The target is a pentapeptide repeat-containing protein from Cyanophyceae. Its sequence is: MKRNYFCLLLLLLTLASCGGQGSELEKSTARLKETKSCPGCEINEADLNGADLVSADLSSAKLNNTNLSSAKLNNANLSGTFLDSAKLDGADLSGANLSGAGLASANLTGANLTGANLSKAYLRGADLSGSILNNANLKDADLSEAKIEGAKLDGANLSGAIMPDGSVKK

The site runs across a series of loops to short strands near the C-terminus, and presents aromatic rings, charged side chains and exposed backbone. The binder has 64 residues and meets it with two helices and their connecting loop. It starts as: MTEEEKEKLEELIHKLRIGIGYLEYRGKNNAGLTPTQIKTIKEISEFIIKTMKELEELLKKIAQ

Predicted structure:
Amino acid sequence: MKRNYFCLLLLLLTLASCGGQGSELEKSTARLKETKSCPGCEINEADLNGADLVSADLSSAKLNNTNLSSAKLNNANLSGTFLDSAKLDGADLSGANLSGAGLASANLTGANLTGANLSKAYLRGADLSGSILNNANLKDADLSEAKIEGAKLDGANLSGAIMPDGSVKK
Amino acid sequence: MTEEEKEKLEELIHKLRIGIGYLEYRGKNNAGLTPTQIKTIKEISEFIIKTMKELEELLKKIAQ
């Protein structure tokens, strides 16, 4: 208890460095846009609207609450990426590797996921309305409470997926 | 065991694998916990607990 003011001082020091954290976010975001490589990087809440990230390596990156609306993510490596509550509406994710990605409550409305690998992805409560999932791999994915109205699923592999209603697809 | 009971058992085990897999994935991340991540972790934990209770009740019924 006698360290309460020390903990408050540490909190104040972290607040004083918020601009430094914003600077690190800007540097990591710029490096990602330039090199298309930021595996494991922490760029939560970044603004990547419309970014060209074709074939980018974002494996295991932390992208929660990131704006990726209309981003070009064709063939990107997003395996194990944290995308909870990310905006991916209208993004092109065709051929992307999203295996094991966390996409809880993400906005994927109208996204192109043609041929994407979403095996074991965590899509609980995600909005996939109007998305294109043709030939996507959704094996063992969790779609509990996901919205899939108007989603195109021709040729998709749903084996073992937990469907929006909680049933398991055979 | 009936075919219906066998299918339900397989379903419950599969749901547990998915739920536990998500928690394991989150534990490896060490990312800071946003309110959204905390909400999701709570929801998955409740899902696992519910599924374990259903499995326990099914196994008790089969054991009779």

All structures and binding effects described here are computed predictions, not measurements. Each variant is compared with its parent, the best design so far.

## Arg26, Glu43 and Ile44

What happens with leucine in place of the binder's Arg26, lysine in place of Glu43 and threonine in place of Ile44? Arg26 lies against the target's Phe82 and pairs with its Asp84, while Glu43 grazes target Arg124 and Ile44 rests on it.

The variant is predicted to bind better and becomes the parent. Leu26 and Thr44 make only light contact, but Lys43 lies along target Arg124 and forms a salt bridge with Glu145. The charge reversal may help, though its effect is not isolated.

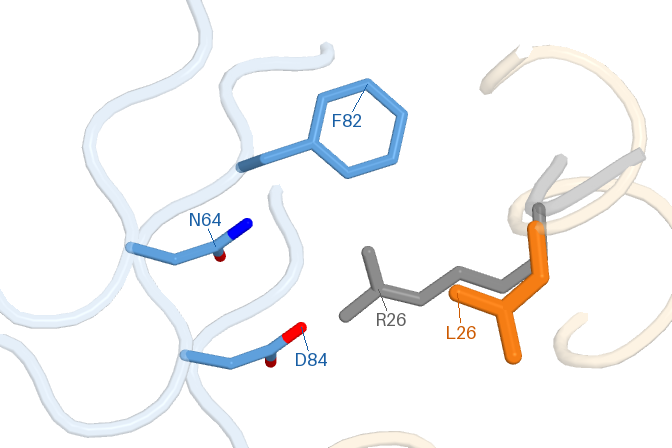
Leucine (orange) in place of Arg26 (gray), with target Asn64, Phe82 and Asp84 in blue. In every panel, a dashed line is a polar contact in that particular model; the description keeps to bonds found in a majority of the models.

## Tyr25, Asn30 and Thr36

What about isoleucine in place of Tyr25, arginine in place of Asn30 and serine in place of Thr36? Tyr25 touches target Phe82, Gly102 and Tyr122, and the three old residues hydrogen-bond to the target's Gly102 backbone, Lys62 and Ser85, respectively.

Predicted affinity is far lower. Ile25 still meets both rings, but those hydrogen bonds disappear, which probably contributes.

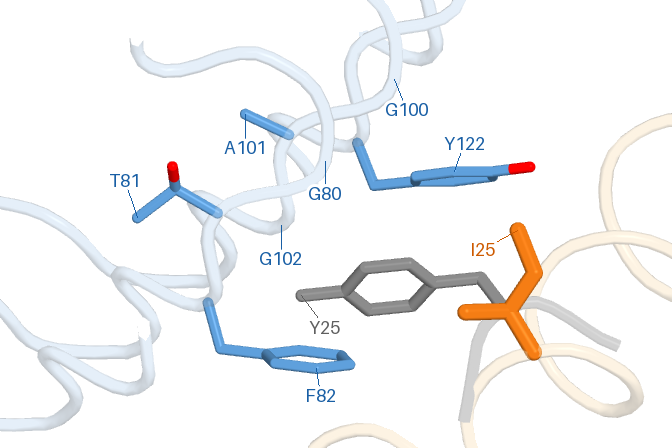
Isoleucine in place of Tyr25, near target Phe82, Gly102 and Tyr122.

## Phe47

How does the binder fare with isoleucine in place of Phe47, which rests against target Ile162?

It is expected to be a weaker binder. Ile47 only brushes target Arg124, and the shorter, branched side chain apparently cannot reach Ile162.

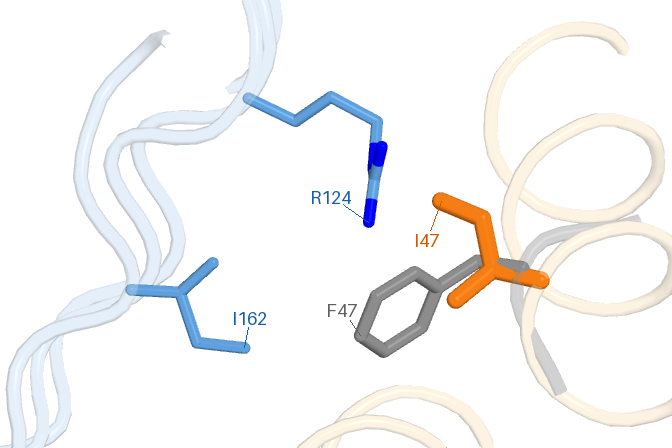
Isoleucine in place of Phe47, with target Arg124 and Ile162.

## Lys15 and Ile18

What follows from leucine in place of Lys15 and tyrosine in place of Ile18? Lys15 hydrogen-bonds to the target's Gly166 backbone and touches its Val168. Ile18 sits against target Asp142 and Ile162.

By the model, this variant is much less likely to bind, and it has no reliable placement on the target. A lost hydrogen bond or crowding by tyrosine could be responsible.

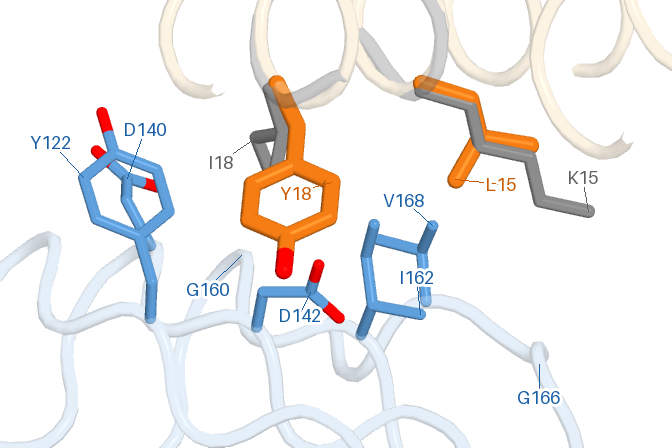
Leucine in place of Lys15 and tyrosine in place of Ile18, overlaid on the parent's pose near target Asp142, Ile162, Gly166 and Val168.

## Tyr25

What does tryptophan in place of Tyr25 do, where tyrosine meets the target's Phe82 and Tyr122 and bonds to its Gly102 backbone?

Predicted affinity is about the same, and the parent stays. Trp25 lies against target Phe82 and Gly102 without the hydrogen bond or the Tyr122 contact. Its broader ring may compensate.

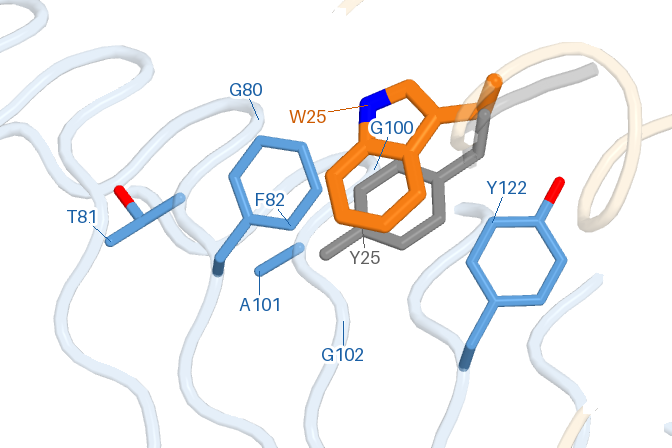
Tryptophan in place of Tyr25, beside target Phe82, Gly102 and Tyr122.

## Glu7, Ile18 and Asn29

What comes of glutamine in place of Glu7, tryptophan in place of Ile18 and threonine in place of Asn29? Glu7 pairs with target Lys170, Ile18 touches target Asp142 and Ile162, and Asn29 contacts target Lys62 and Phe82.

The variant is predicted to bind far worse, with no dependable bound structure. Bulk at position 18 is a plausible cause, but so is the loss of the salt bridge.

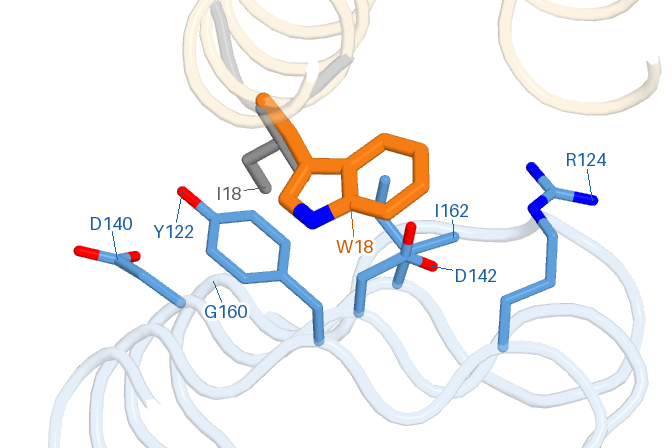
Tryptophan in place of Ile18, overlaid on the parent's pose near target Asp140, Asp142 and Ile162.

## Tyr25

What is the effect of alanine in place of Tyr25, removing the ring that meets target Phe82, Gly102 and Tyr122?

A weaker binder is expected. Ala25 only grazes target Phe82, suggesting that a methyl group is too small to engage these loops.

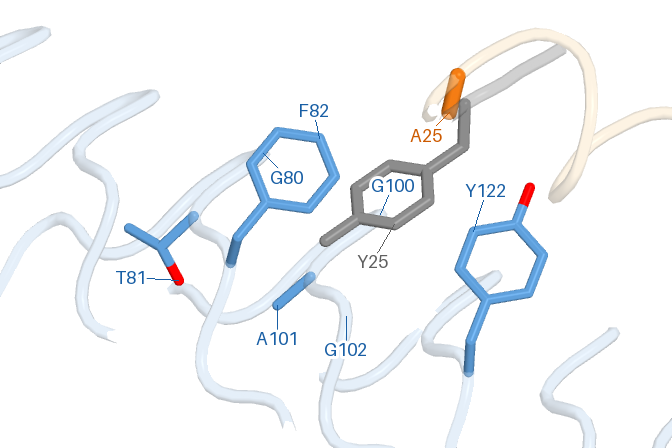
Alanine in place of Tyr25, with target Phe82, Gly102 and Tyr122.

## Lys15, Tyr25 and Phe47

How about arginine in place of Lys15, isoleucine in place of Tyr25 and tyrosine in place of Phe47? Lys15 contacts target Gly166 and Val168, Tyr25 the target's aromatic patch, and Phe47 target Ile162.

Predicted affinity is much lower. The model cannot place this variant with confidence, so contacts do not reveal which mutation matters.

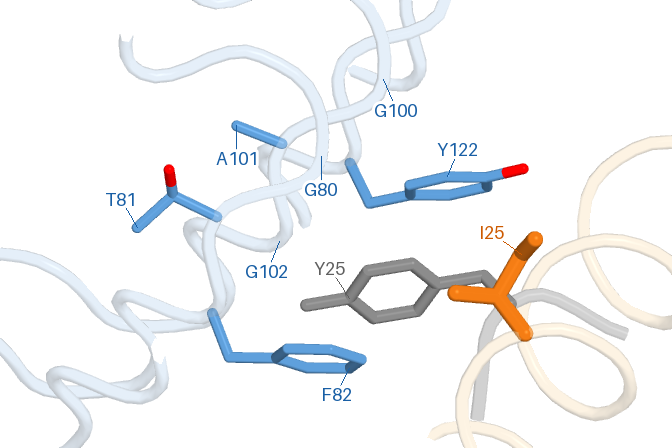
Isoleucine in place of Tyr25, among target Phe82, Gly102 and Tyr122.

## His14

What changes with asparagine in place of His14, which lies against target Asp140, Gly160 and Val168 and hydrogen-bonds to the Gly160 backbone?

Binding is far less likely, by the model, and no convincing complex emerges. Asparagine can form hydrogen bonds but may be too short to make them here.

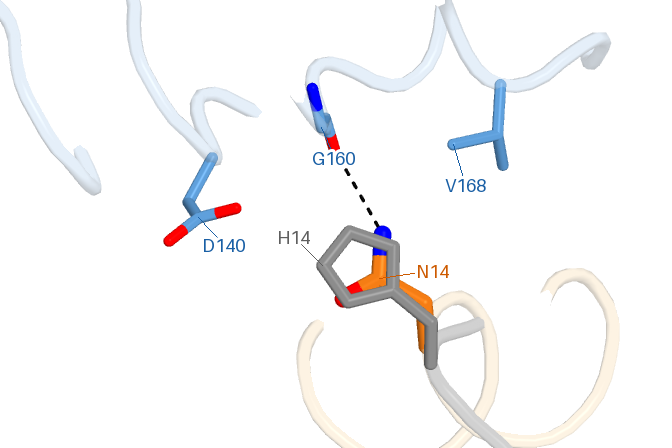
Asparagine in place of His14, with target Asp140, Gly160 and Val168.

## Thr34

How does alanine in place of Thr34, a binder loop residue touching target Asn64, affect the design?

It is predicted to bind worse. Ala34 has no consistent partner, and the binder's Gln37 loses its hydrogen bond to target Asp84. Threonine may help seat the start of the second helix.

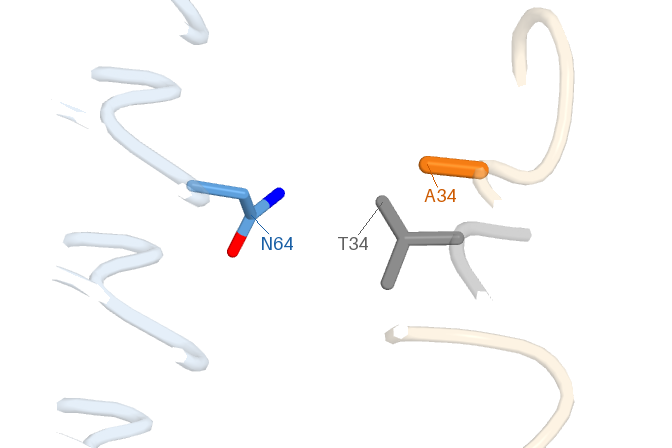
Alanine in place of Thr34, beside target Asn64.

## Tyr22

What happens with methionine in place of Tyr22, which rests against target Tyr122?

This is expected to be a much weaker binder, and its position on the target is uncertain. A flexible chain seems a poor substitute for the aromatic ring here.

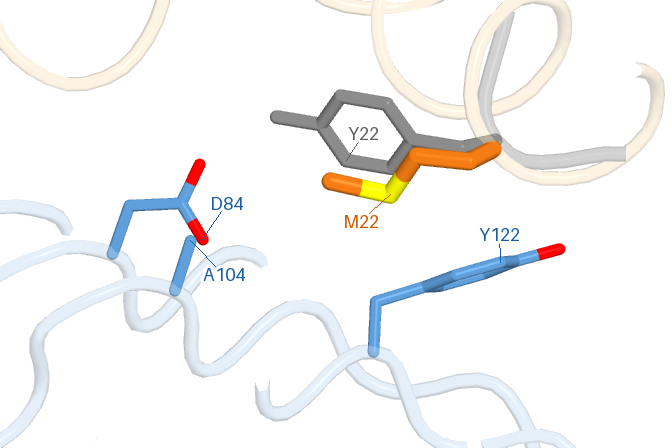
Methionine in place of Tyr22, with target Asp84, Ala104 and Tyr122.

## Glu7, Lys15 and Leu26

What about glutamine in place of both Glu7 and Lys15, with tryptophan in place of Leu26? Glu7 pairs with target Lys170, Lys15 bonds to target Gly166, and Leu26 brushes target Phe82.

Predicted affinity is far lower, with no trustworthy structure to explain why. Every variant mutating Lys15 fares similarly, but none mutates it alone.

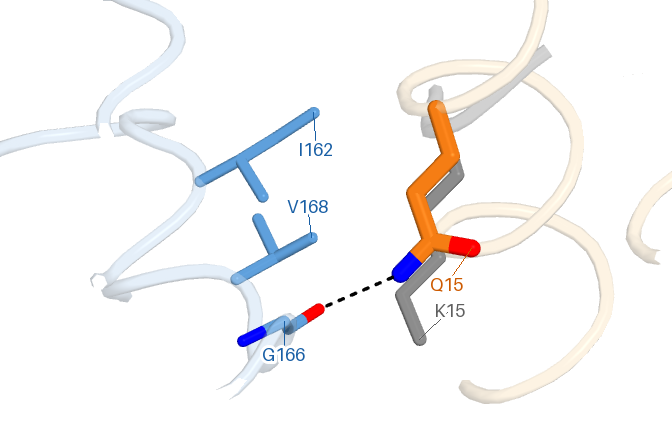
Glutamine in place of Lys15, near target Ile162, Gly166 and Val168.

## Ile18

What does glutamate in place of Ile18 do, where isoleucine meets target Asp142 and Ile162?

The variant is predicted to bind far worse and cannot be reliably positioned. Glutamate probably gives up hydrophobic contact while bringing negative charge close to the target's Asp140 and Asp142.

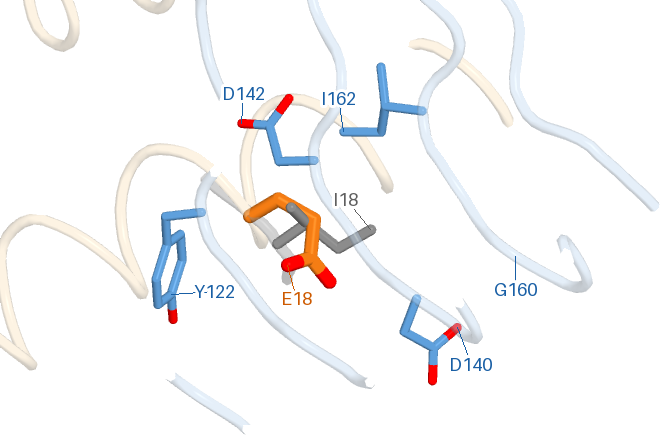
Glutamate in place of Ile18, with target Asp140, Asp142 and Ile162.

## Tyr25

How does lysine in place of Tyr25 fare, given tyrosine's contacts with target Phe82, Gly102 and Tyr122?

Predicted affinity is higher, making this the new parent. Lys25 still lies against both rings and now hydrogen-bonds to the backbone of target Gly80, Thr81 and Gly100. Its hydrocarbon stem likely preserves packing while its amino group suits the backbone carbonyls.

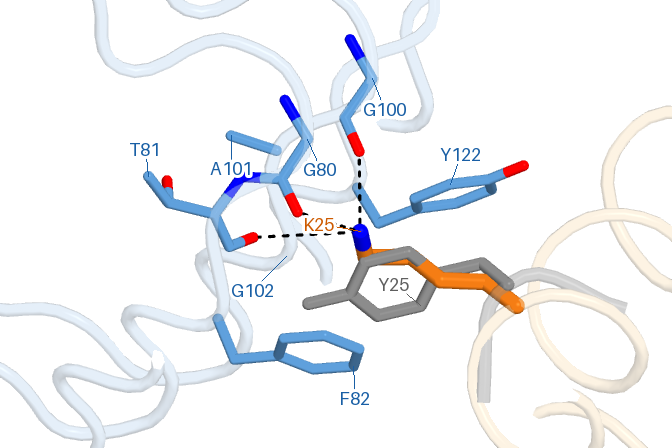
Lysine in place of Tyr25, with target Gly80, Thr81, Phe82, Gly100 and Tyr122.

## Thr44

What follows from isoleucine in place of Thr44, restoring the starting residue where threonine grazes target Arg124?

By the model, the variant is less likely to bind. Ile44 makes the same faint contact, which does not explain the result. Contacts are lost elsewhere, including the backbone bond from binder Gly21 to target Tyr122, so the binder may shift.

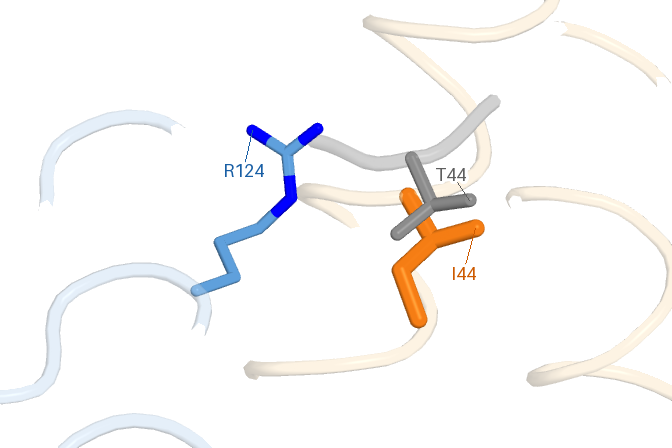
Isoleucine in place of Thr44, beside target Arg124.

## Phe47

What is the effect of methionine in place of Phe47, the ring against target Ile162?

A stronger binder is expected, and the mutation is carried forward. Met47 keeps that contact, while binder His14 gains a hydrogen bond to target Asp140 and loses touch with Val168. A long, unbranched chain may offer the reach isoleucine lacks and fit more easily than a ring.

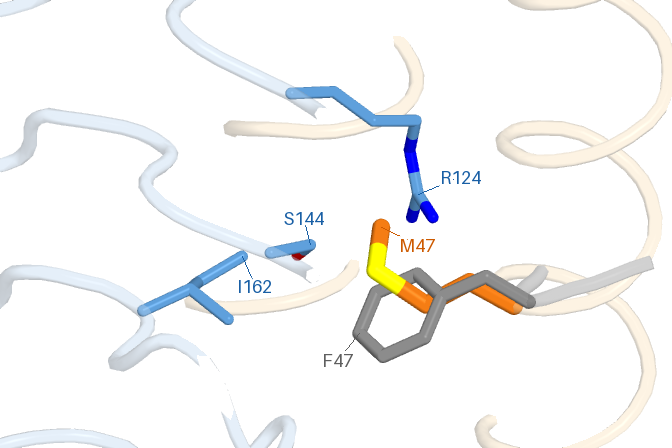
Methionine in place of Phe47, with target Arg124, Ser144 and Ile162.

## His14 and Asn29

What comes of glutamine in place of His14 and tyrosine in place of Asn29? His14 now bonds to the target's Asp140 and Gly160 backbone, and Asn29 touches target Phe82.

The variant is predicted to bind better, and both mutations stay. Gln14 keeps those bonds and touches target Val168. Tyr29 lies against target Lys62 and Phe82, with a hydrogen bond to target Asn64 and another from its backbone to Lys62. Either mutation, or both, could account for the gain.

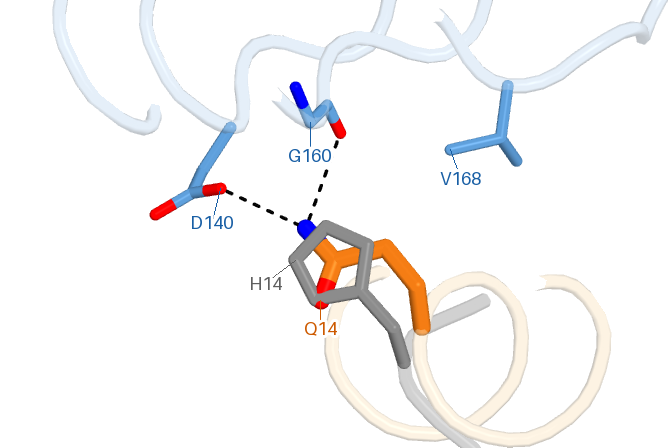
Glutamine in place of His14, with target Asp140, Gly160 and Val168.

## What the target wants

The best design carries Gln14, Lys25, Leu26, Tyr29, Lys43, Thr44 and Met47. Its interface is modelled with confidence, and its predicted affinity is far higher than the starting design's. Its sequence is: MTEEEKEKLEELIQKLRIGIGYLEKLGKYNAGLTPTQIKTIKKTSEMIIKTMKELEELLKKIAQ

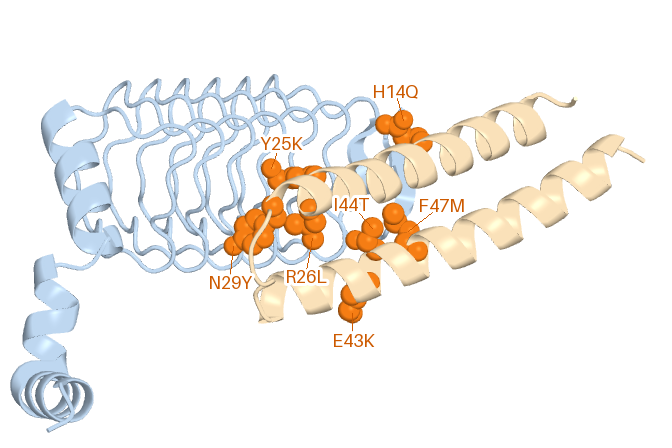
The final complex, with the target in pale blue, the binder in pale orange and the mutated side chains as orange spheres.

Along the binder's first helix, the predictions favor a polar residue at 14 long enough to reach target Asp140 and Gly160, a compact hydrophobic residue at 18 and tyrosine at 22. At 25 they favor lysine, which combines packing with bonds to the target's backbone. Lys15 and Tyr29 also appear to suit the site, though neither is tested alone.

In the binder's loop and second helix, they favor threonine at 34 and 44, methionine at 47 and possibly a positive charge at 43, facing target Glu145. They argue against shortening the side chains at 14, 25, 34 or 47, removing the ring at 22, and placing an acid or, less certainly, a large aromatic at 18.